Scientist: The target is a PIN domain-containing protein, or possibly one domain of it: MSESNIQRPTLLFDTTVLSHFARADRLDVLSDLVIAERCGTTEVVKHELRQGTAQYPALADALDLSWLDIIPLESAEALVSFAKWARRMGMGDRNLGEASVFAAAEQCGGTVITDDRDAVRVGRAHGIDVHGTVWLLAGACRNGKLTEVSASTLIDTLRATNMRLPCTGAEFGSFVRAHGLL

The starting nanobody, numbered sequentially along its chain, is: QVQLVESGGGVVQTGDSLMLSCTVSGHTSDILWSGWFRQTPRKQREFVAAISTLIDRTIYGNSVKGRFTVSRDNAKNMVYLRMNSLKPEDTAVYFCAVDVNAMDNLYDAGEYSYWGQGTQVTVSS

Modelled complex:
């Protein structure tokens, strides 16, 4: 029991990313894009998604994804890390899910996927590898898993759920080239 | 800006149960950890238990695990320590403590920000 064979996730998703993919009915697309990656999130994010089902029943689809490991925050070390991240992100507000994902990344070394501008700034300031949804889509395009046209369409579909992304679908091609994402 | 007052201590017999309470007042919104420590005259303060205020997860010292339970009531700003199966070795002054800054080591008394004055627990043979 002391030596778990649980592989460390390489990508860690926050509540917002999972929520908008669920609301857009695109979780299967997300699964296909990251099929070669070890993906995870935290029990705090799962709790936030469950609470959100009252307003958006579609979030239930994100609760039991077979490709997404749920990382518990049970050890003293994990809980200390979580408290530090909660403080860094202004713990008096609704960022506990994000704080838990950064704590998980600190423990396992994975890349955090979030589109919250403040979370990106704080995470990078403390040495965490952090990227947004457009970065993920650009990577899929580079690897031949997604065409630029499909990425553009997906971006607009996500934006229709009021997801805040740095570009529109029409802007995707120029945005990723301007930012070296290709 | 946080004040803590322990209560519930006393003299009990081996095998008895006792509940300690800690009333937490003042600026409580920044509290990250609430914990219990104990001290005998010849030793440093020993970690007993702590509870995370963010998600109510608990951590216990090895000597009390399975016998003691820490809990809190946010509505009353109270922290509790229920002590079951008490032994003479549990005799000590028990202190409630909280942390409002991120800490590196929850077992280290030196990292807790505010402390109560302590309550004596004496367990007779």
């Amino acid at each position: 029991m002391s030596e778990s064979n649980i592989q460390r996730p390489t990508l860690l998703f926050d509540t917002t990313v999972l929520s908008h993919f669920a609301r857009a009915d695109r979780l299967d697309v997300l699964s296909d894009l990251v099929i070669a990656e070890r993906c995870g999130t935290t029990e705090v994010v799962k709790h936030e998604l469950r609470q959100g089902t009252a307003q958006y029943p579609a979030l239930a689809d994100a609760l039991d994804l077979s490709w997404l490991d749920i990382i518990p925050l049970e050890s003293a070390e994990a809980l200390v890390s979580f408290a530090k991240w909660a403080r860094r992100m202004g713990m008096g507000d609704r960022n506990l899910g994000e704080a838990s994902v950064f704590a998980a990344a600190e423990q396992c070394g994975g890349t955090v996927i979030t589109d919250d501008r403040d979370a990106v700034r704080v995470g990078r300031a403390h040495g965490i590898d952090v990227h947004g949804t457009v970065w993920l889509l650009a990577g899929a395009c580079r690897n031949g898993k997604l065409t630029e046209v499909s990425a553009s369409t997906l971006i607009d579909t996500l934006r229709a759920t009021n997801m805040r992304l740095p570009c529109t679908g029409a802007e995707f091609g120029s945005f990723v080239r301007a930012h070296g994402l290709l | 800006q946080v004040q803590l007052v322990e209560s519930g201590g006393g003299v009990v017999q081996t095998g008895d149960s006792l509940m300690l309470s800690c009333t937490v007042s003042g600026h409580t919104s920044d509290i990250l950890w609430s914990g219990w420590f104990r001290q005998t005259p010849r030793k440093q303060r020993e970690f007993v238990a702590a509870i995370s205020t963010l998600i109510d997860r608990t951590i216990y010292g090895n000597s009390v695990k399975g016998r003691f339970t820490v809990s809190r009531d946010n509505a009353k700003n109270m922290v509790y320590l229920r002590m079951n199966s008490l032994k003479p070795e549990d005799t000590a002054v028990y202190f409630c403590a909280v942390d409002v800054n991120a800490m590196d080591n929850l077992y280290d008394a030196g990292e807790y920000s505010y402390w109560g004055q302590g309550t004596q627990v004496t367990v007779s043979s």

Colleague: All the structures and outcomes here are computed rather than measured, so real binding may differ.

Scientist: What happens with I55→V and A102→G together in the binder?

Colleague: I55, in CDR2, packs against the target's L79 and F82, while A102, in CDR3, rests on its K84. Predicted affinity is much lower, with no reliable binding pose. Both substitutions remove nonpolar surface and glycine may loosen the loop, but their effects can't be separated.

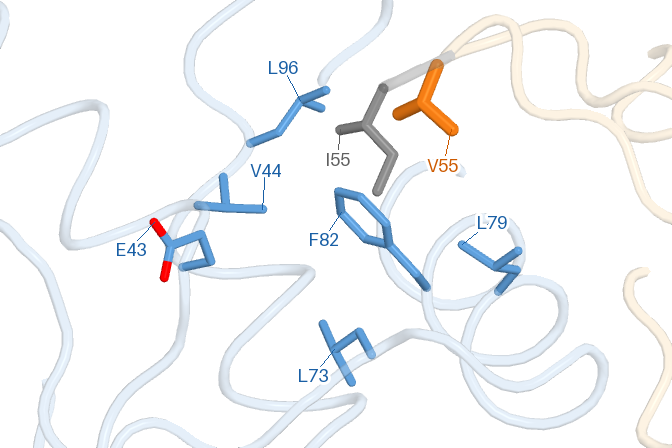
I55→V near target E43, L79 and F82, with the old side chain gray, the new one orange and target residues blue. Here and below, any dashes link polar atoms that lie close in one sampled model; the description keeps to bonds found in a majority of the models.

Scientist: What about M103→I in CDR3?

Colleague: The methionine only grazes target V80 and K84. Predicted affinity drops sharply, and the model cannot place the binder confidently. Such faint contacts don't explain the loss.

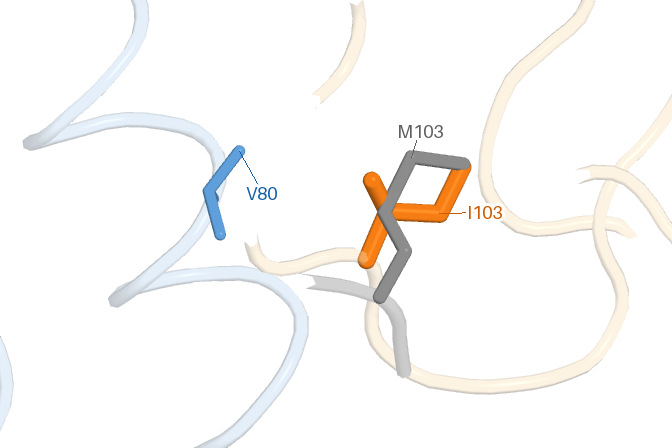
M103→I overlaid on the earlier pose, beside target V80.

Scientist: And M103→A?

Colleague: This shortens the same lightly touching methionine. Predicted affinity is again far lower, without a dependable pose. Position 103 may influence the loop's shape more than its direct contacts suggest.

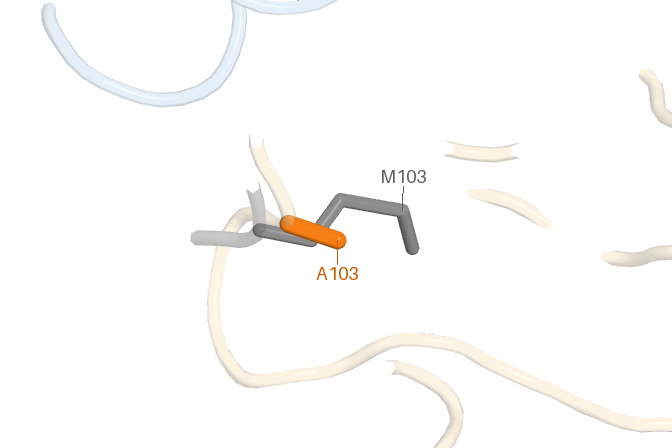
M103→A overlaid on the earlier pose, with no target residue near enough to draw.

Scientist: How does L32→F fare in CDR1?

Colleague: L32 lies against target M91. Predicted affinity falls steeply, and no convincing complex forms. Phenylalanine is also hydrophobic, but its rigid ring may not fit the space leucine occupies.

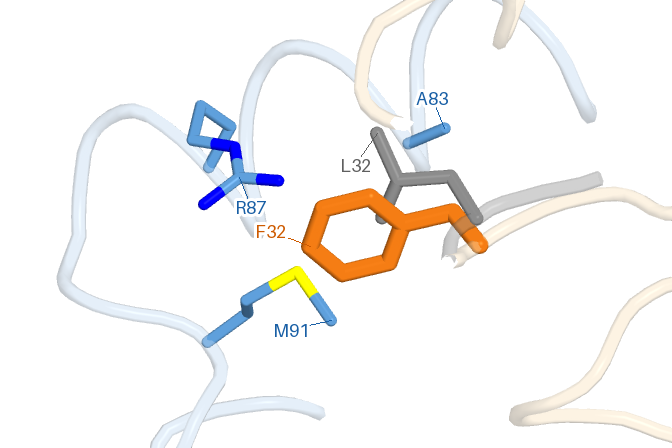
L32→F overlaid on the earlier pose, near target A83, R87 and M91.

Scientist: Suppose CDR2 takes D56→G and R57→K.

Colleague: D56 has no consistent target contact, while R57 forms a salt bridge with target E43 and leans on L79. The pair gives much lower predicted affinity and an uncertain pose. Lysine keeps the charge, so extra flexibility from glycine is a plausible cause, though neither substitution is isolated.

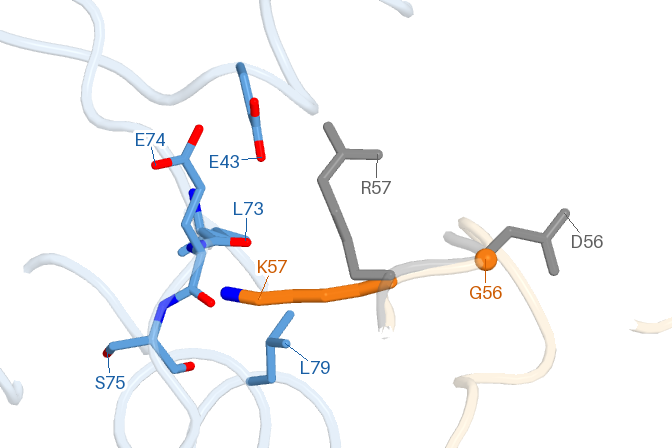
D56→G and R57→K overlaid on the earlier pose, near target E43, E74 and L79.

Scientist: What do A102→L, L106→S and Y107→N do in CDR3?

Colleague: A102 touches target K84, L106 covers A76 and V80, and Y107 also meets A76. Predicted affinity is far lower, and the binder finds no settled position. Smaller polar residues probably cover that nonpolar patch poorly, although leucine at 102 could also cause crowding.

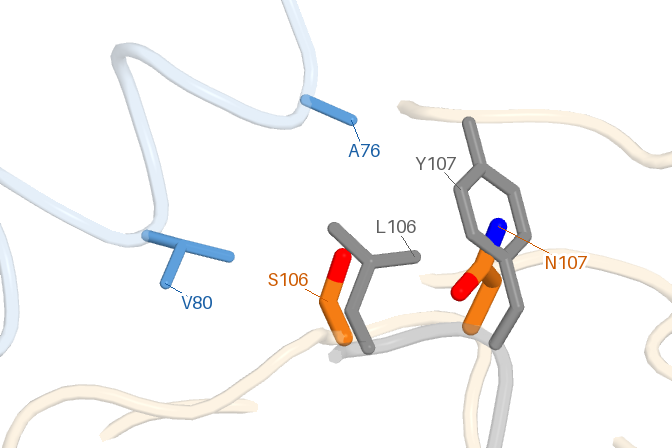
L106→S and Y107→N overlaid on the earlier pose, beside target A76 and V80.

Scientist: How about L54→A?

Colleague: This CDR2 leucine nestles among target F82, A83 and L96. With alanine, predicted affinity is much lower and the pose is unreliable. A methyl group probably leaves that hydrophobic hollow unfilled.

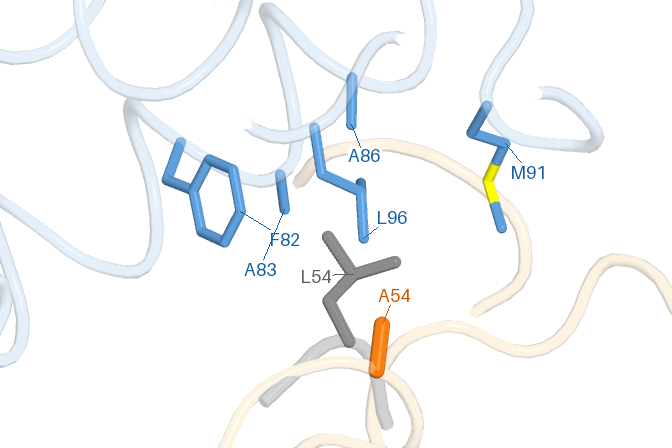
L54→A overlaid on the earlier pose, near target F82, A83 and L96.

Scientist: And its neighbor, with I55→M?

Colleague: The isoleucine sits against target L79 and F82. Predicted affinity suffers a large drop, with no trustworthy pose. Methionine is nonpolar too, but longer and more flexible, so the site may depend on isoleucine's particular size and shape.

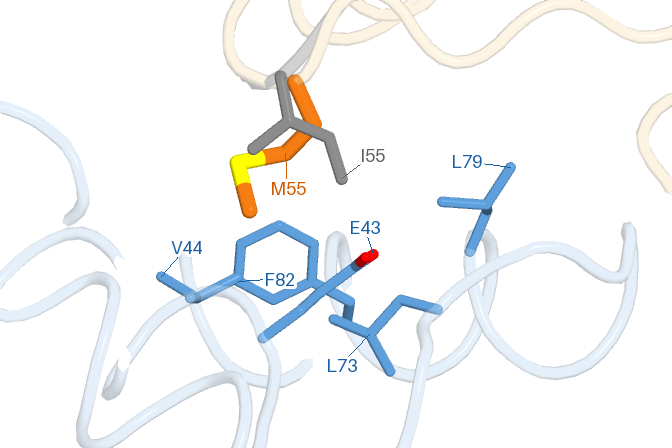
I55→M overlaid on the earlier pose, near target E43, L79 and F82.

Scientist: What if N101→E accompanies M103→I?

Colleague: In the starting design, N101 brushes target R87, and M103 skims V80 and K84. Predicted affinity is higher, making this the current lead. Both new residues touch those partners just as lightly, while binder D30 loses its salt bridge to R87 and L106 loosens on A76 and V80.

Since M103→I alone fares badly, the glutamate appears to make the difference. Its negative charge may suit the region around target R87 and K84, but the contacts don't account for the gain.

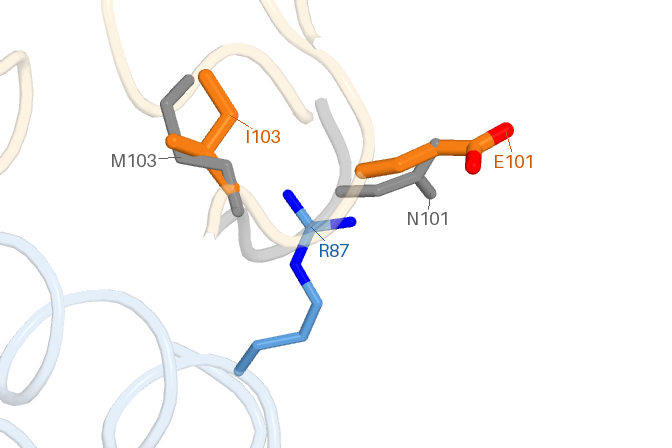
N101→E and M103→I, with target R87.

Scientist: What does L106→F do to that lead?

Colleague: L106 now makes only glancing contact with target A76 and V80. Predicted affinity is far lower, with no credible pose. The ring may be too bulky for this spot or may disturb CDR3.

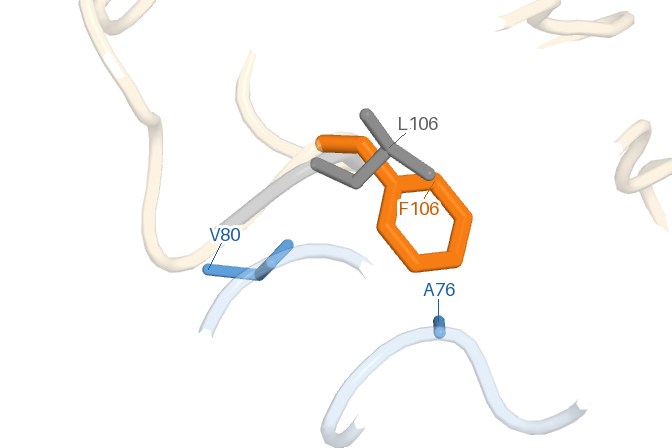
L106→F overlaid on the earlier pose, beside target A76 and V80.

Scientist: How does a design with D30→Q, I31→T and R57→K compare?

Colleague: In CDR1, D30 has a backbone hydrogen bond to target R87, and I31 has no lasting contact. R57 pairs with target E43, bonds to the backbone of L73 and packs on L79. Predicted affinity comes out higher, so all three substitutions enter the current lead.

Q30 keeps the backbone bond, and T31 stays off the target. K57 gives up the L73 bond but forms salt bridges with both E43 and E74, still touching L79. Elsewhere, binder W33 reaches A83 and binder D99 pairs with R87. Lysine plausibly suits this acidic patch, though no single substitution can take the credit. Its presence here does add suspicion to D56→G in the earlier pair.

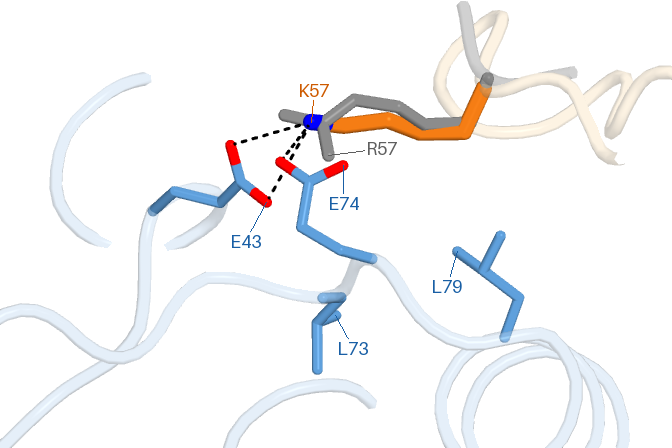
R57→K among target E43, L73, E74 and L79.

Scientist: What comes of Y107→M?

Colleague: The tyrosine rests on target A76. Predicted affinity is lower than the current lead's. Methionine makes no steady contact, although binder L106 now packs on A76. A broad ring probably covers this small residue better than a flexible chain does.

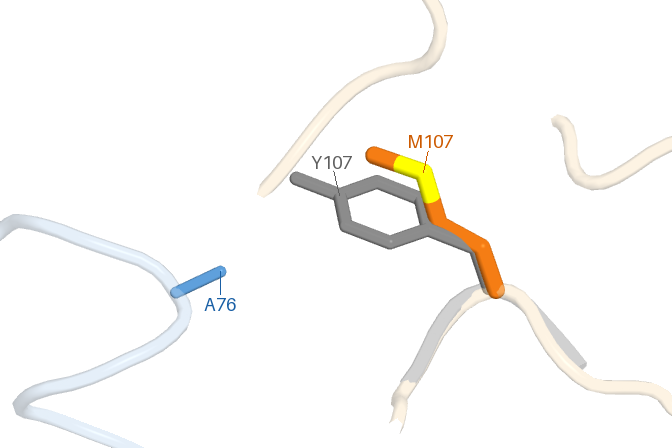
Y107→M beside target A76.

Scientist: And D104→E?

Colleague: This CDR3 aspartate forms a salt bridge with target K84. Predicted affinity is essentially unchanged, and the lead keeps aspartate. Glutamate preserves the bridge and adds packing against K84, while binder L54 loses touch with L96. Either acid seems able to reach the flexible lysine.

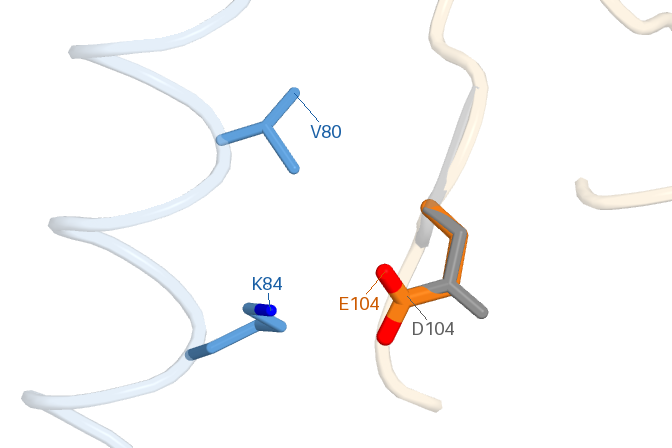
D104→E near target V80 and K84.

Scientist: What about E101→Y with D104→Q?

Colleague: In the current lead, the backbone of E101 hydrogen-bonds to target R87, and D104 pairs with K84. Predicted affinity is much lower, and the pose becomes uncertain. Removing both negative charges beside these basic residues is a likely reason, though tyrosine's bulk could contribute.

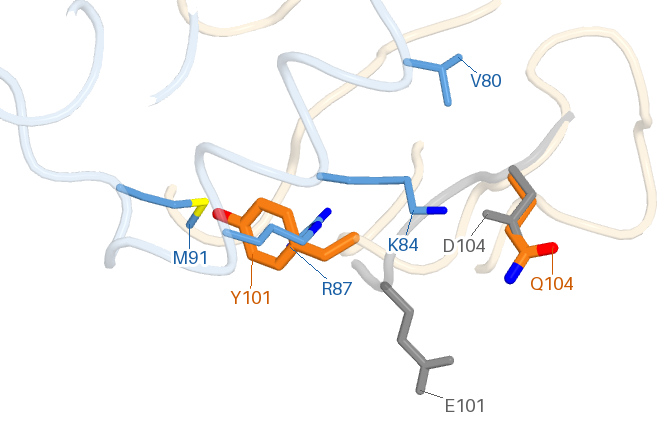
E101→Y and D104→Q overlaid on the earlier pose, near target K84, R87 and M91.

Scientist: How does Y107→G do?

Colleague: This removes the ring lying on target A76. Predicted affinity falls a long way, leaving no well-defined complex. The loss exceeds that with methionine, perhaps because glycine both gives up the packing and frees the backbone.

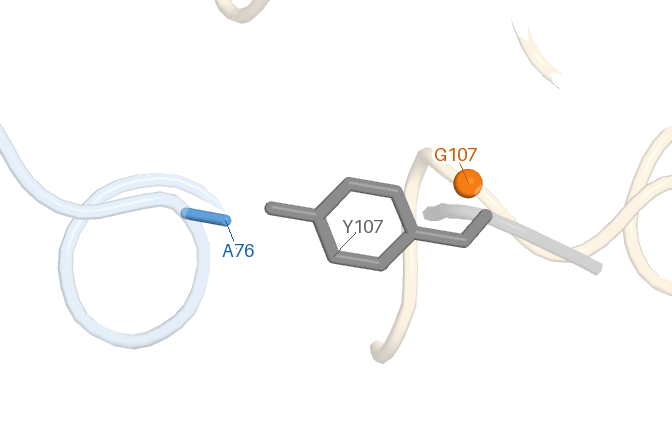
Y107→G overlaid on the earlier pose, beside target A76.

Scientist: Suppose we combine Q30→G, W33→F and I103→P.

Colleague: Q30 bonds through its backbone to target R87, W33 in CDR1 spans L79, V80 and A83, and I103 is marginally in contact with V80 and K84. Predicted affinity stays about level, so none is carried forward.

F33 covers the same residues, P103 remains peripheral and G30 only brushes R87. Binder A102 gains packing on K84, while D99 and E101 lose their bonds to R87. A smaller aromatic ring seems adequate at 33, at least in this combination.

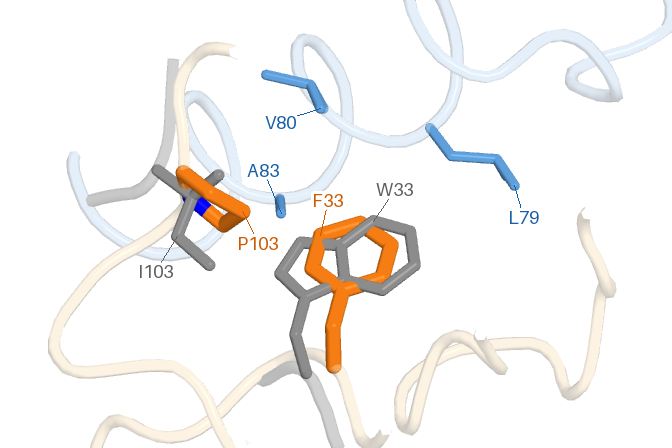
W33→F and I103→P, with target L79, V80 and A83.

Scientist: What is the effect of T58→A?

Colleague: This CDR2 threonine has no stable contact with the target. The design has higher predicted affinity and becomes the current lead. Alanine makes no steady contact either, but neighboring K57 gains a hydrogen bond to the backbone of target L73. The benefit may be indirect, with a smaller side chain letting the loop settle.

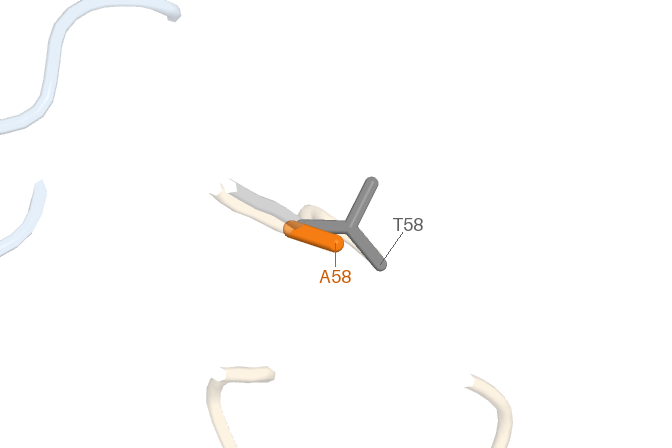
T58→A, with no target residue near enough to draw.

Scientist: Which design is best overall?

Colleague: That one, carrying D30→Q, I31→T, R57→K, T58→A, N101→E and M103→I. Its predicted affinity is far higher than the starting design's, and its interface is modelled with confidence. Its sequence is: QVQLVESGGGVVQTGDSLMLSCTVSGHTSQTLWSGWFRQTPRKQREFVAAISTLIDKAIYGNSVKGRFTVSRDNAKNMVYLRMNSLKPEDTAVYFCAVDVEAIDNLYDAGEYSYWGQGTQVTVSS

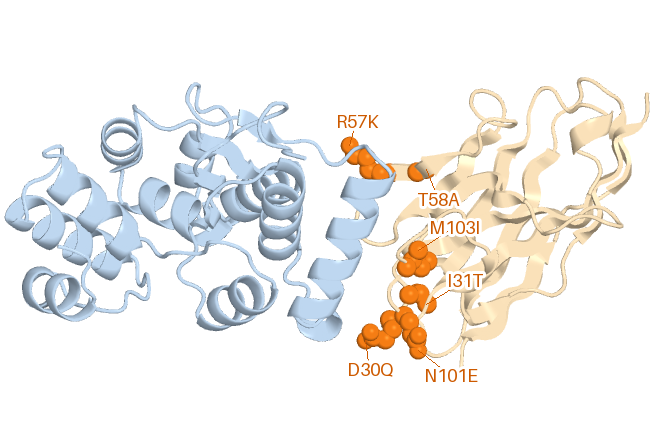
The final complex, with the target pale blue, the binder pale orange and side chains that differ from the start as orange spheres.

Scientist: So what does this target want from a binder?

Colleague: The predictions favor closely fitted nonpolar side chains along the target helix running from A76 to M91. That means binder L54 against F82, A83 and L96, I55 against F82, and L32 against A83, R87 and M91. An aromatic residue at 33 covers L79 and V80, while I59, L106 and Y107 complete the packing around A76, L79 and V80.

Around that core, they favor complementary charges. Binder K57 faces target E43 and E74, an acid at 104 meets K84, and D99 pairs with R87, which also bonds to the binder's backbone at 30, 100 and 101. Glutamate at 101 and alanine at 58 seem to help less directly.

They disfavor phenylalanine at 32 or 106, alanine at 54, methionine at 55, losing the ring at 107, and replacing the acids at 101 and 104 together. Position 103 calls for caution, because what it tolerates appears to depend on the rest of the design.